Scientist: How does a binder grip a site that combines an arginine-rich loop, a stretch with hardly any side chains, and a helix bearing aromatic rings? That is the problem posed by this N-acetyltransferase from Microbacteriaceae.

The target sequence is: MSTMIRNEPGQNRYTIALDDQVAGFADYRLEGSRIVFTRTEVDPRRRKAGLAGALVEYALDDVRTSSALTVVPQCTFVAHFIDAHPDYQELVDRG

The starting nanobody is: EVQLVESGGGLVQAGGSLRLSCVASGITSLILGLAWYRQPPGNERDWVATIYDPDTYYADSVKGRFTVSRDNAKNTLYLQMNSLEPEDTATYYCWDEIYMIWGQGTLVTVSS

The two are predicted to dock like this:
Amino acid sequence: MSTMIRNEPGQNRYTIALDDQVAGFADYRLEGSRIVFTRTEVDPRRRKAGLAGALVEYALDDVRTSSALTVVPQCTFVAHFIDAHPDYQELVDRG
Amino acid sequence: EVQLVESGGGLVQAGGSLRLSCVASGITSLILGLAWYRQPPGNERDWVATIYDPDTYYADSVKGRFTVSRDNAKNTLYLQMNSLEPEDTATYYCWDEIYMIWGQGTLVTVSS
Repeated sequence: MSTMIRNEPGQNRYTIALDDQVAGFADYRLEGSRIVFTRTEVDPRRRKAGLAGALVEYALDDVRTSSALTVVPQCTFVAHFIDAHPDYQELVDRG
Repeated sequence: EVQLVESGGGLVQAGGSLRLSCVASGITSLILGLAWYRQPPGNERDWVATIYDPDTYYADSVKGRFTVSRDNAKNTLYLQMNSLEPEDTATYYCWDEIYMIWGQGTLVTVSS
């Protein structure tokens, strides 16, 4: 079972796929120098543990390395993820 | 430190019932993505049930027999297992998606 995560800027979302089948997404909205994470959804069948965490981890790493955007964690999952992994707090504090 | 501790496993006859608990400690906020997995002897860990408040989801093999629930005041996830079958024999694990951690597991043995 192969896992692939991509930013899909034409759809304003990061996606996670298992064996080329989309299993989840993290939606965002761009507002100037801010990226607002609005919704995180993953396959409710949970065929593999850690899909939502891996997706959000990738997305936050991508924002950190590929942009100067400030993260706004409007999505409850992303907000709690940052609380649980405080190294990502710097992305909220950019600005 | 964040920990998940499962309990309630044991030996039970086929047709019987058991309730598992998973207590989350070191967590001060809402637990959003808790799940039960199980590992039968000599096999991979298989998904059993998930609570994504307010929704619950079940593997086809346990649907109608198992019920997942939680008590937010106690940071505890439950798995009520009814009509147990020998193929339900496994170590049952709790998983937290936010912290990306497993519990230590609790062994359930269903005898015929």

Colleague: All the structures and binding effects here are computed, not measured. Numbering runs sequentially along each chain, without an antibody scheme. Mutations are always in the binder, and each candidate is built on, and compared with, the best design so far. Only improvements carry forward.

Scientist: Does the candidate with L30Q, T50E and W95L hold the target more tightly?

Colleague: Seemingly not; its predicted grip loosens greatly. Binder W95 in CDR3 originally rests against target A49 and G50, while binder L30 and T50 make little contact. The candidate has no reliable placement. Losing the broad tryptophan ring may matter, but the three mutations cannot be separated.

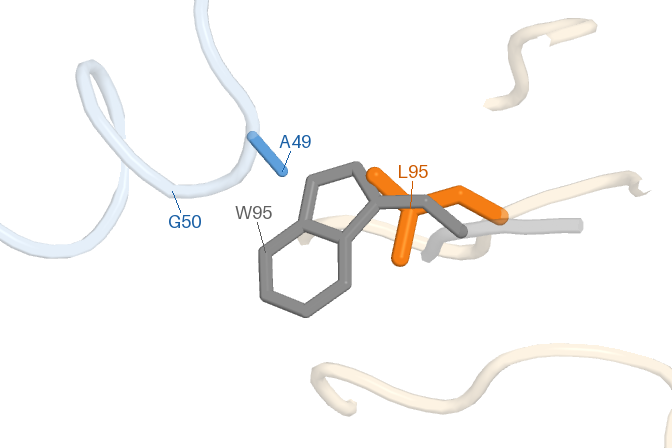
W95L is shown beside target A49 and G50, with the old side chain gray, the new one orange and target residues blue. Here and below, any dashes link polar atoms that lie close in one sampled model; the text goes by what most predictions agree on, which may be fewer bonds.

Scientist: Predict the consequence of Y99N for target engagement.

Colleague: Probably much weaker engagement. Binder Y99 in CDR3 lies against target A84, and with asparagine no dependable complex emerges. A small polar amide may cover alanine poorly, though that contact hardly explains so large an effect.

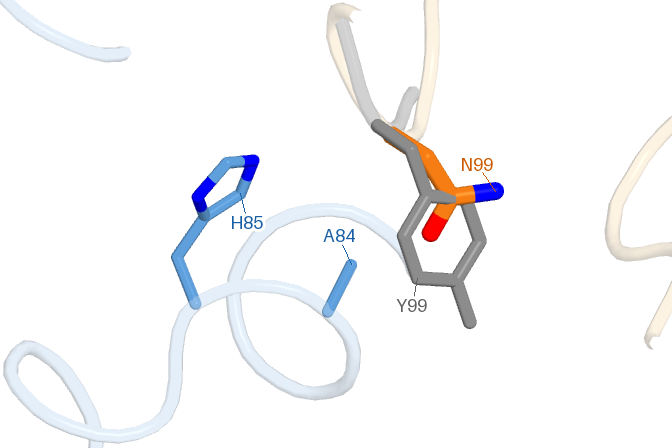
Y99N is shown with target A84 and H85.

Scientist: Does I98L lose or gain affinity relative to the best design so far?

Colleague: It loses predicted affinity. Binder I98 in CDR3 meets target F77 and H80. Leucine keeps both, reaches target F81 and adds a hydrogen bond from its backbone to target H85, so the contacts do not explain the loss.

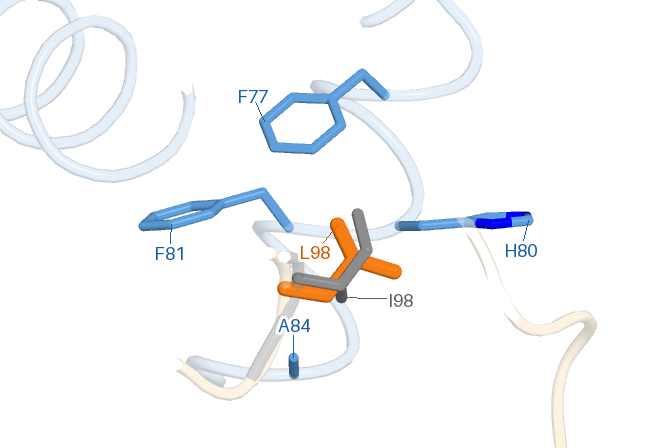
I98L is shown among target F77, H80, F81 and A84.

Scientist: Do G33Y and T50N together tighten the hold?

Colleague: Seemingly yes; the modelled hold is tighter, and both carry forward. Binder G33 in CDR1 has no lasting contact, whereas tyrosine reaches target F77. In CDR2, threonine grazes target P44 and R46, and asparagine only P44. Contact between aromatic rings is a plausible benefit, although neither mutation is tested alone.

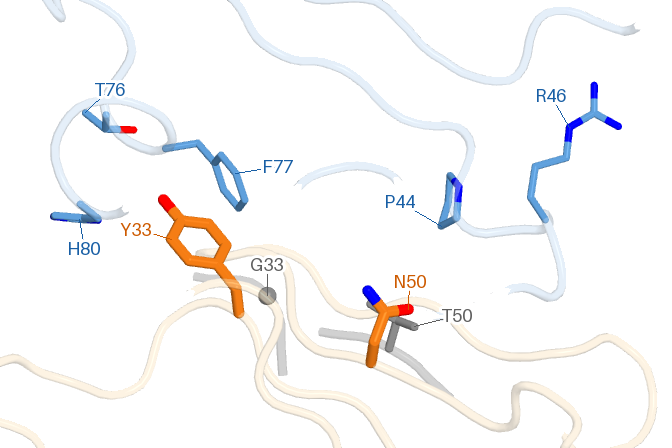
G33Y and T50N are shown with target P44, R46, F77 and H80.

Scientist: What should I98H do to engagement?

Colleague: Weaker engagement is predicted. In the updated design, binder I98 touches target F77, H80 and F81. Histidine keeps the backbone hydrogen bond to target H85 but loses F81. Its flat, polar ring may fit this aromatic patch less well than a branched hydrocarbon.

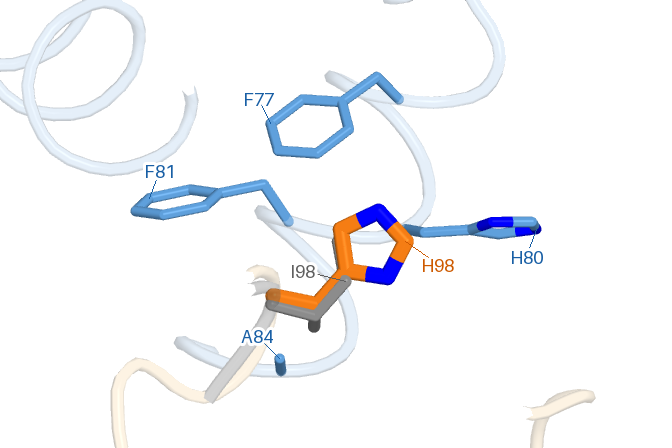
I98H is shown among target F77, H80, F81 and A84.

Scientist: Is affinity lost or gained with L32I, Y33R and Y99E?

Colleague: Much is lost, by the prediction. Binder positions 32 and 33 let go of target H80 and F77 respectively, and E99 only skims target A84 and H85. CDR2 gains contacts with target P44 and R45, apparently too little to offset the retreat from the aromatic helix.

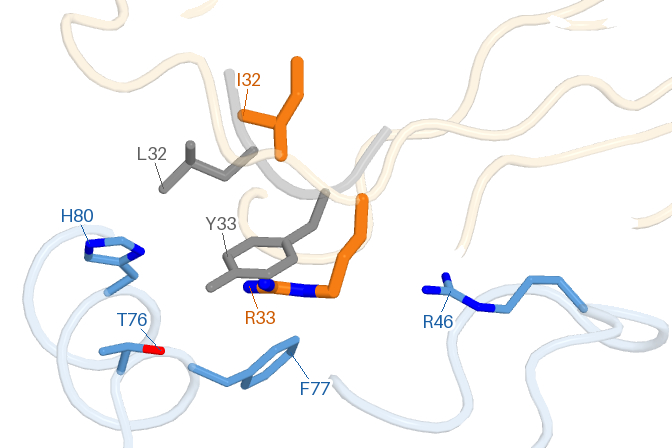
Y33R and L32I are shown with target R46, T76, F77 and H80.

Scientist: Does the Y52V candidate hold on more tightly?

Colleague: Seemingly yes; the computed grip tightens, and V52 is kept. Tyrosine here in CDR2 touches target F77 and hydrogen-bonds to the backbone of target T40, whereas valine sits against target P44. Binder Y33 gains a hydrogen bond to target H80, binder N50 gains one to the P44 backbone, and binder L30 replaces L32 against H80. The smaller side chain may let its neighbours settle better.

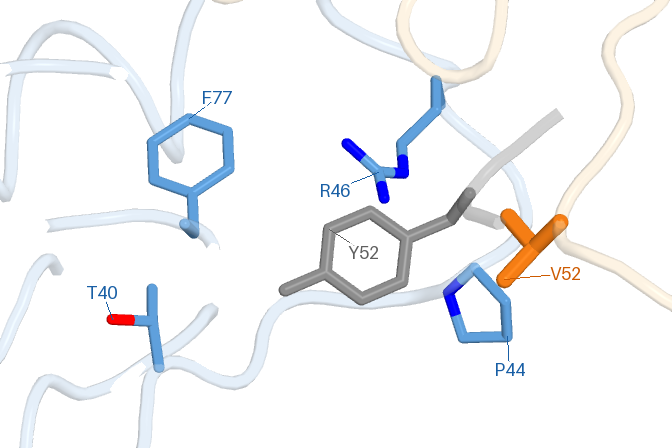
Y52V is shown with target T40, P44, R46 and F77.

Scientist: What do you predict for Y33E, N50T and Y99H?

Colleague: Probably weaker engagement. Binder E33 trades tyrosine's contacts with target F77 and H80 for a salt bridge to target R46. Binder T50 loses asparagine's hydrogen bonds to the target backbone at P44 and R46, while H99 still meets target A84. The new charge pair seems insufficient compensation.

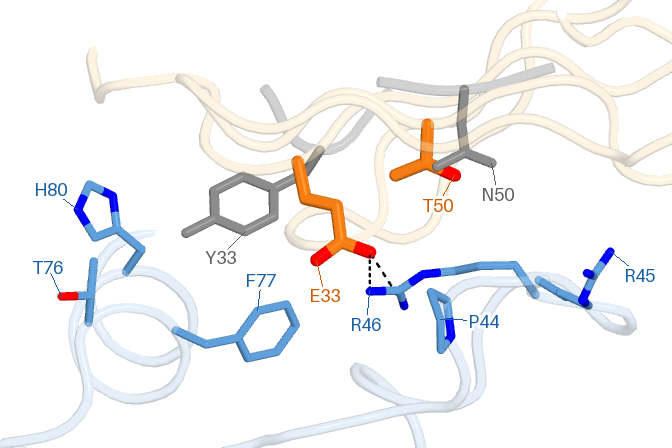
Y33E and N50T are shown with target P44, R46, F77 and H80.

Scientist: Do Y57M and Y99K lower or raise affinity?

Colleague: They lower predicted affinity sharply. Binder Y57 in CDR2 spans target P44 and R45, but methionine retains only P44. Binder Y37 and N50 also lose hydrogen bonds to that loop's backbone. Lysine still touches target A84, so the visible damage centres on the loop, although either mutation could contribute.

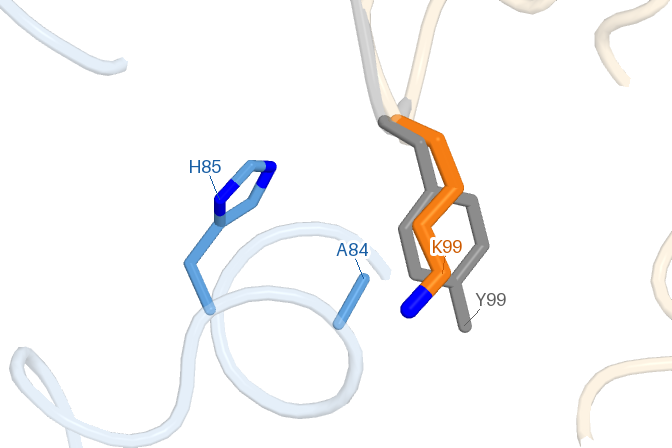
Y99K is shown with target A84 and H85.

Scientist: Is the grip tighter with Y57W and E97S?

Colleague: Seemingly not; it is modelled as far looser. Binder E97 in CDR3 hydrogen-bonds to the backbone of target G50, L51, A52 and G53, where a helix begins. Exposed amide groups at a helix start suit a carboxylate. Serine lacks that charge and reach, which may explain why no trustworthy pose emerges, but position 57 changes too.

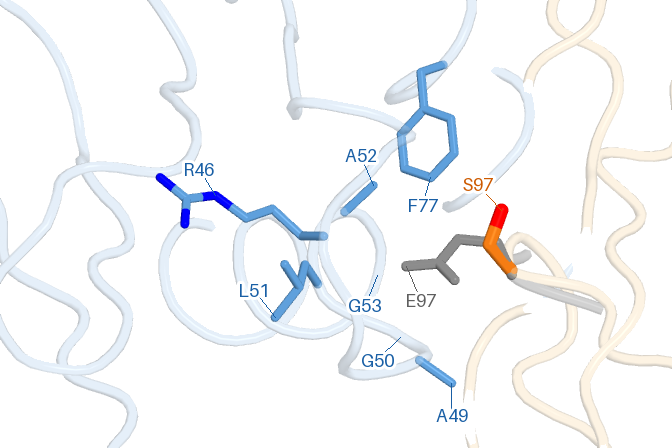
E97S is shown with target G50, L51, A52 and G53.

Scientist: Predict how Y33V and V52M affect engagement.

Colleague: It is expected to weaken. Binder V33 only brushes target R46 and F77, giving up tyrosine's packing and its hydrogen bond to target H80. Binder I98 also loses target F81. Methionine preserves the contact with target P44, so the missing ring is the likelier cause.

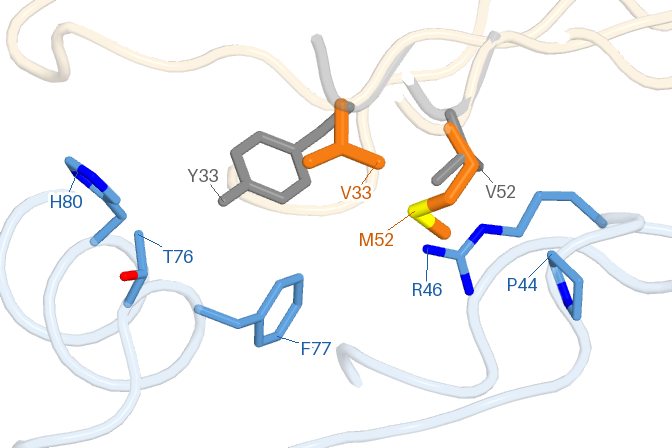
Y33V and V52M are shown with target P44, R46, F77 and H80.

Scientist: Does the Y57P candidate lose or gain affinity?

Colleague: It loses computed affinity. Proline touches target R47 instead of P44 and R45. In the binder framework, Y37 loses its hydrogen bond to the target R46 backbone and W47 leaves target R45. This suggests that tyrosine helps seat the loop against the framework.

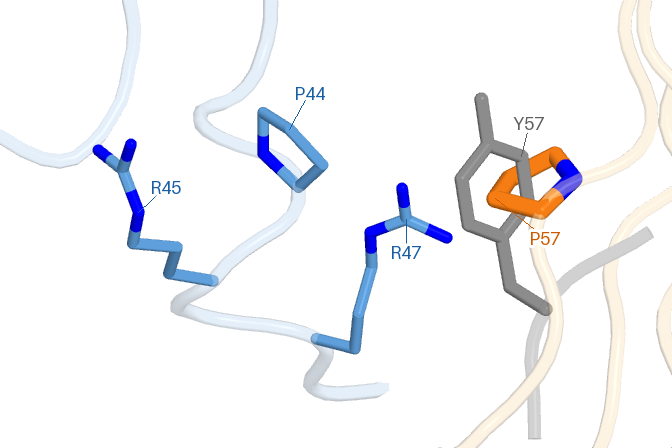
Y57P is shown with target P44, R45 and R47.

Scientist: Does combining I98V, Y99H and M100R give a tighter hold?

Colleague: Seemingly yes; predicted binding improves, and all three carry forward. Binder R100 keeps methionine's contacts with target G53 and F81 and adds a salt bridge to target E57. Binder V98 retains target F77 and H80 but not F81, and H99 stays against target A84. Arginine's long stem and charged tip plausibly supply the gain, though its effect is not isolated.

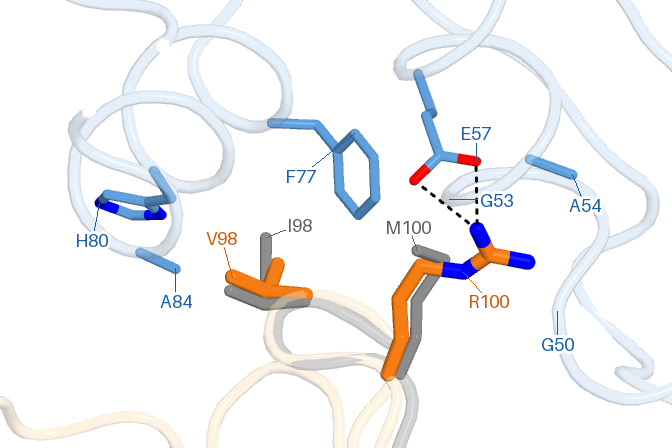
I98V and M100R are shown with target G53, E57, F77 and H80.

Scientist: What consequence do you expect from Y57I?

Colleague: I expect much weaker engagement. Isoleucine keeps target P44 but loses R45, and binder Y37 and N50 lose hydrogen bonds to the target backbone at R46 and P44 respectively. Hydrophobicity alone apparently cannot replace tyrosine's shape along this loop.

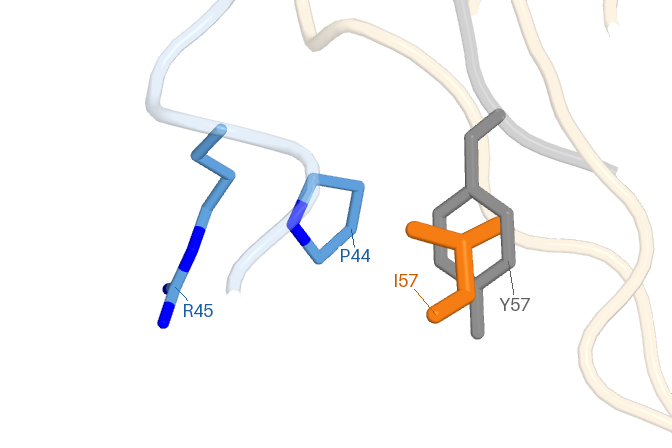
Y57I is shown with target P44 and R45.

Scientist: Which way does affinity move with Y57M, V98L and R100E?

Colleague: Steeply down, in the prediction. Binder M57 has no stable contact with the loop, and L98 exchanges target F77 for F81 and A84. Binder E100 puts a negative charge near target E57, replacing the salt bridge. Repulsion and a loosened loop probably both contribute.

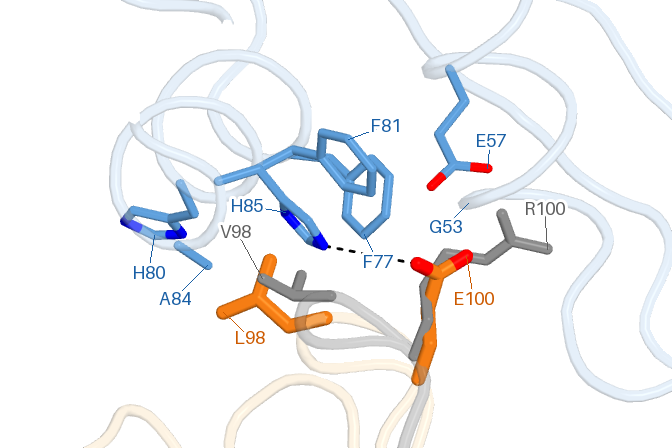
V98L and R100E are shown with target E57, F77, H80 and F81.

Scientist: Does the candidate with Y33D, N50G and E97D grip more tightly?

Colleague: Seemingly not; its computed grip is far looser. The replaced side chains contact the target's aromatic helix, loop backbone and helix start respectively, and no convincing arrangement remains. Aspartate keeps the charge of binder E97 with less reach, but the other mutations prevent blaming length alone.

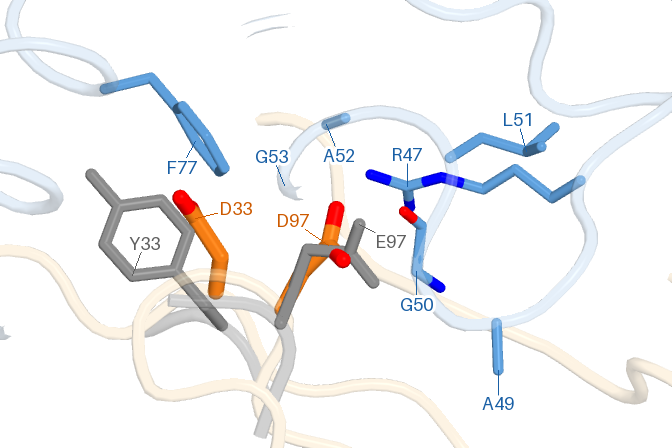
E97D and Y33D are shown with target G50, L51, A52, G53 and F77.

Scientist: What is the prediction for V52R with Y57W?

Colleague: Probably much weaker engagement. Binder R52 abandons valine's contact with target P44, while W57 touches P44 but misses target R45. Binder Y37 loses its hydrogen bonds to the backbone of target R46 and A49. Extra bulk, or positive charge near an arginine-rich loop, may disturb the fit.

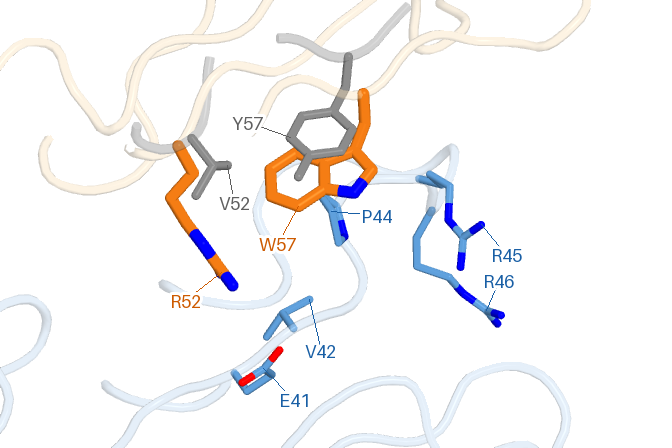
Y57W and V52R are shown with target P44, R45 and R46.

Scientist: Does E97Q lose or gain affinity?

Colleague: It loses a great deal of predicted affinity. Glutamate bonds to the target backbone from G50 to G53, whereas glutamine leaves the binder without a credible placement. The two are nearly the same size, so the charged carboxylate itself appears to matter.

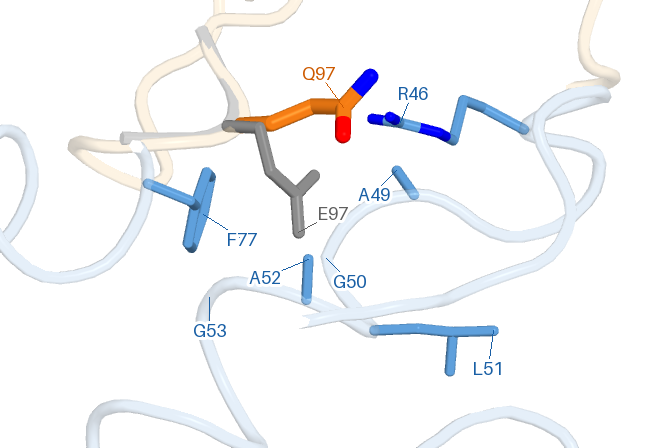
E97Q is laid onto the earlier design's pose, beside target G50, L51, A52 and G53.

Scientist: Do E97I and R100Y make the hold tighter?

Colleague: Seemingly not; the modelled hold is far weaker. Isoleucine's side chain cannot accept hydrogen bonds from the helix start, and tyrosine cannot replace the salt bridge to target E57. These are inferences from the old contacts, since the new complex is too uncertain to interpret.

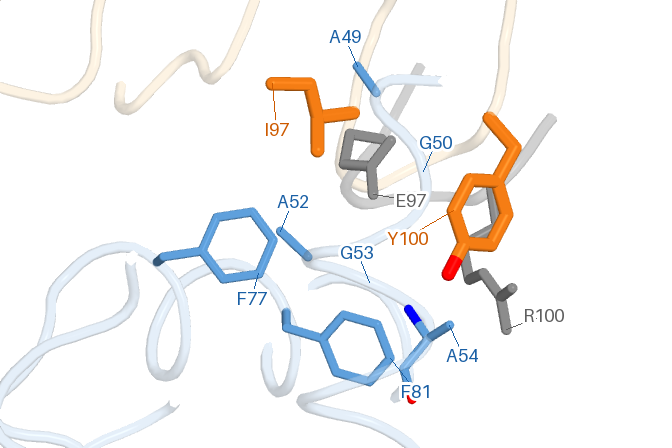
E97I and R100Y are shown with target G50, A52, G53, F77 and F81.

Scientist: Which design is best overall?

Colleague: The one carrying G33Y, T50N, Y52V, I98V, Y99H and M100R. It is predicted to bind far better than the start, with a confidently modelled interface.

Its sequence is: EVQLVESGGGLVQAGGSLRLSCVASGITSLILYLAWYRQPPGNERDWVANIVDPDTYYADSVKGRFTVSRDNAKNTLYLQMNSLEPEDTATYYCWDEVHRIWGQGTLVTVSS

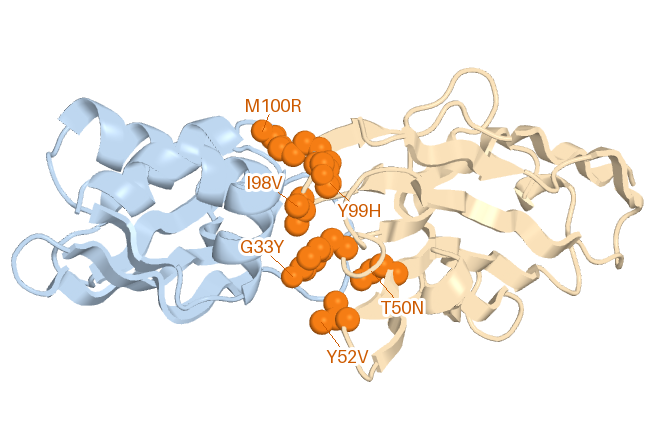
The whole final complex is shown with the target pale blue, the binder pale orange and side chains that differ from the start as orange spheres.

Scientist: What does this target want from a binder?

Colleague: The predictions favor glutamate at binder position 97, facing the target backbone from G50 to G53; every candidate replacing it fares far worse. Binder W95, W102 and Y37 cover neighbouring target A49.

Along the target's helices, they favor binder Y33 against F77 and H80, a compact branched isoleucine or valine at 98, and a tyrosine or histidine ring at 99 against target A84. Arginine at binder 100 complements target E57, though its support comes from combined mutations.

At the target loop, they favor binder N50 for hydrogen bonds to the backbone, a small hydrophobic V52 against target P44, and Y57 across target P44 and R45, with framework W47 alongside. They argue against replacing binder Y57, removing the ring at 33, using leucine or histidine at 98 or asparagine at 99, and placing negative charge beside target E57.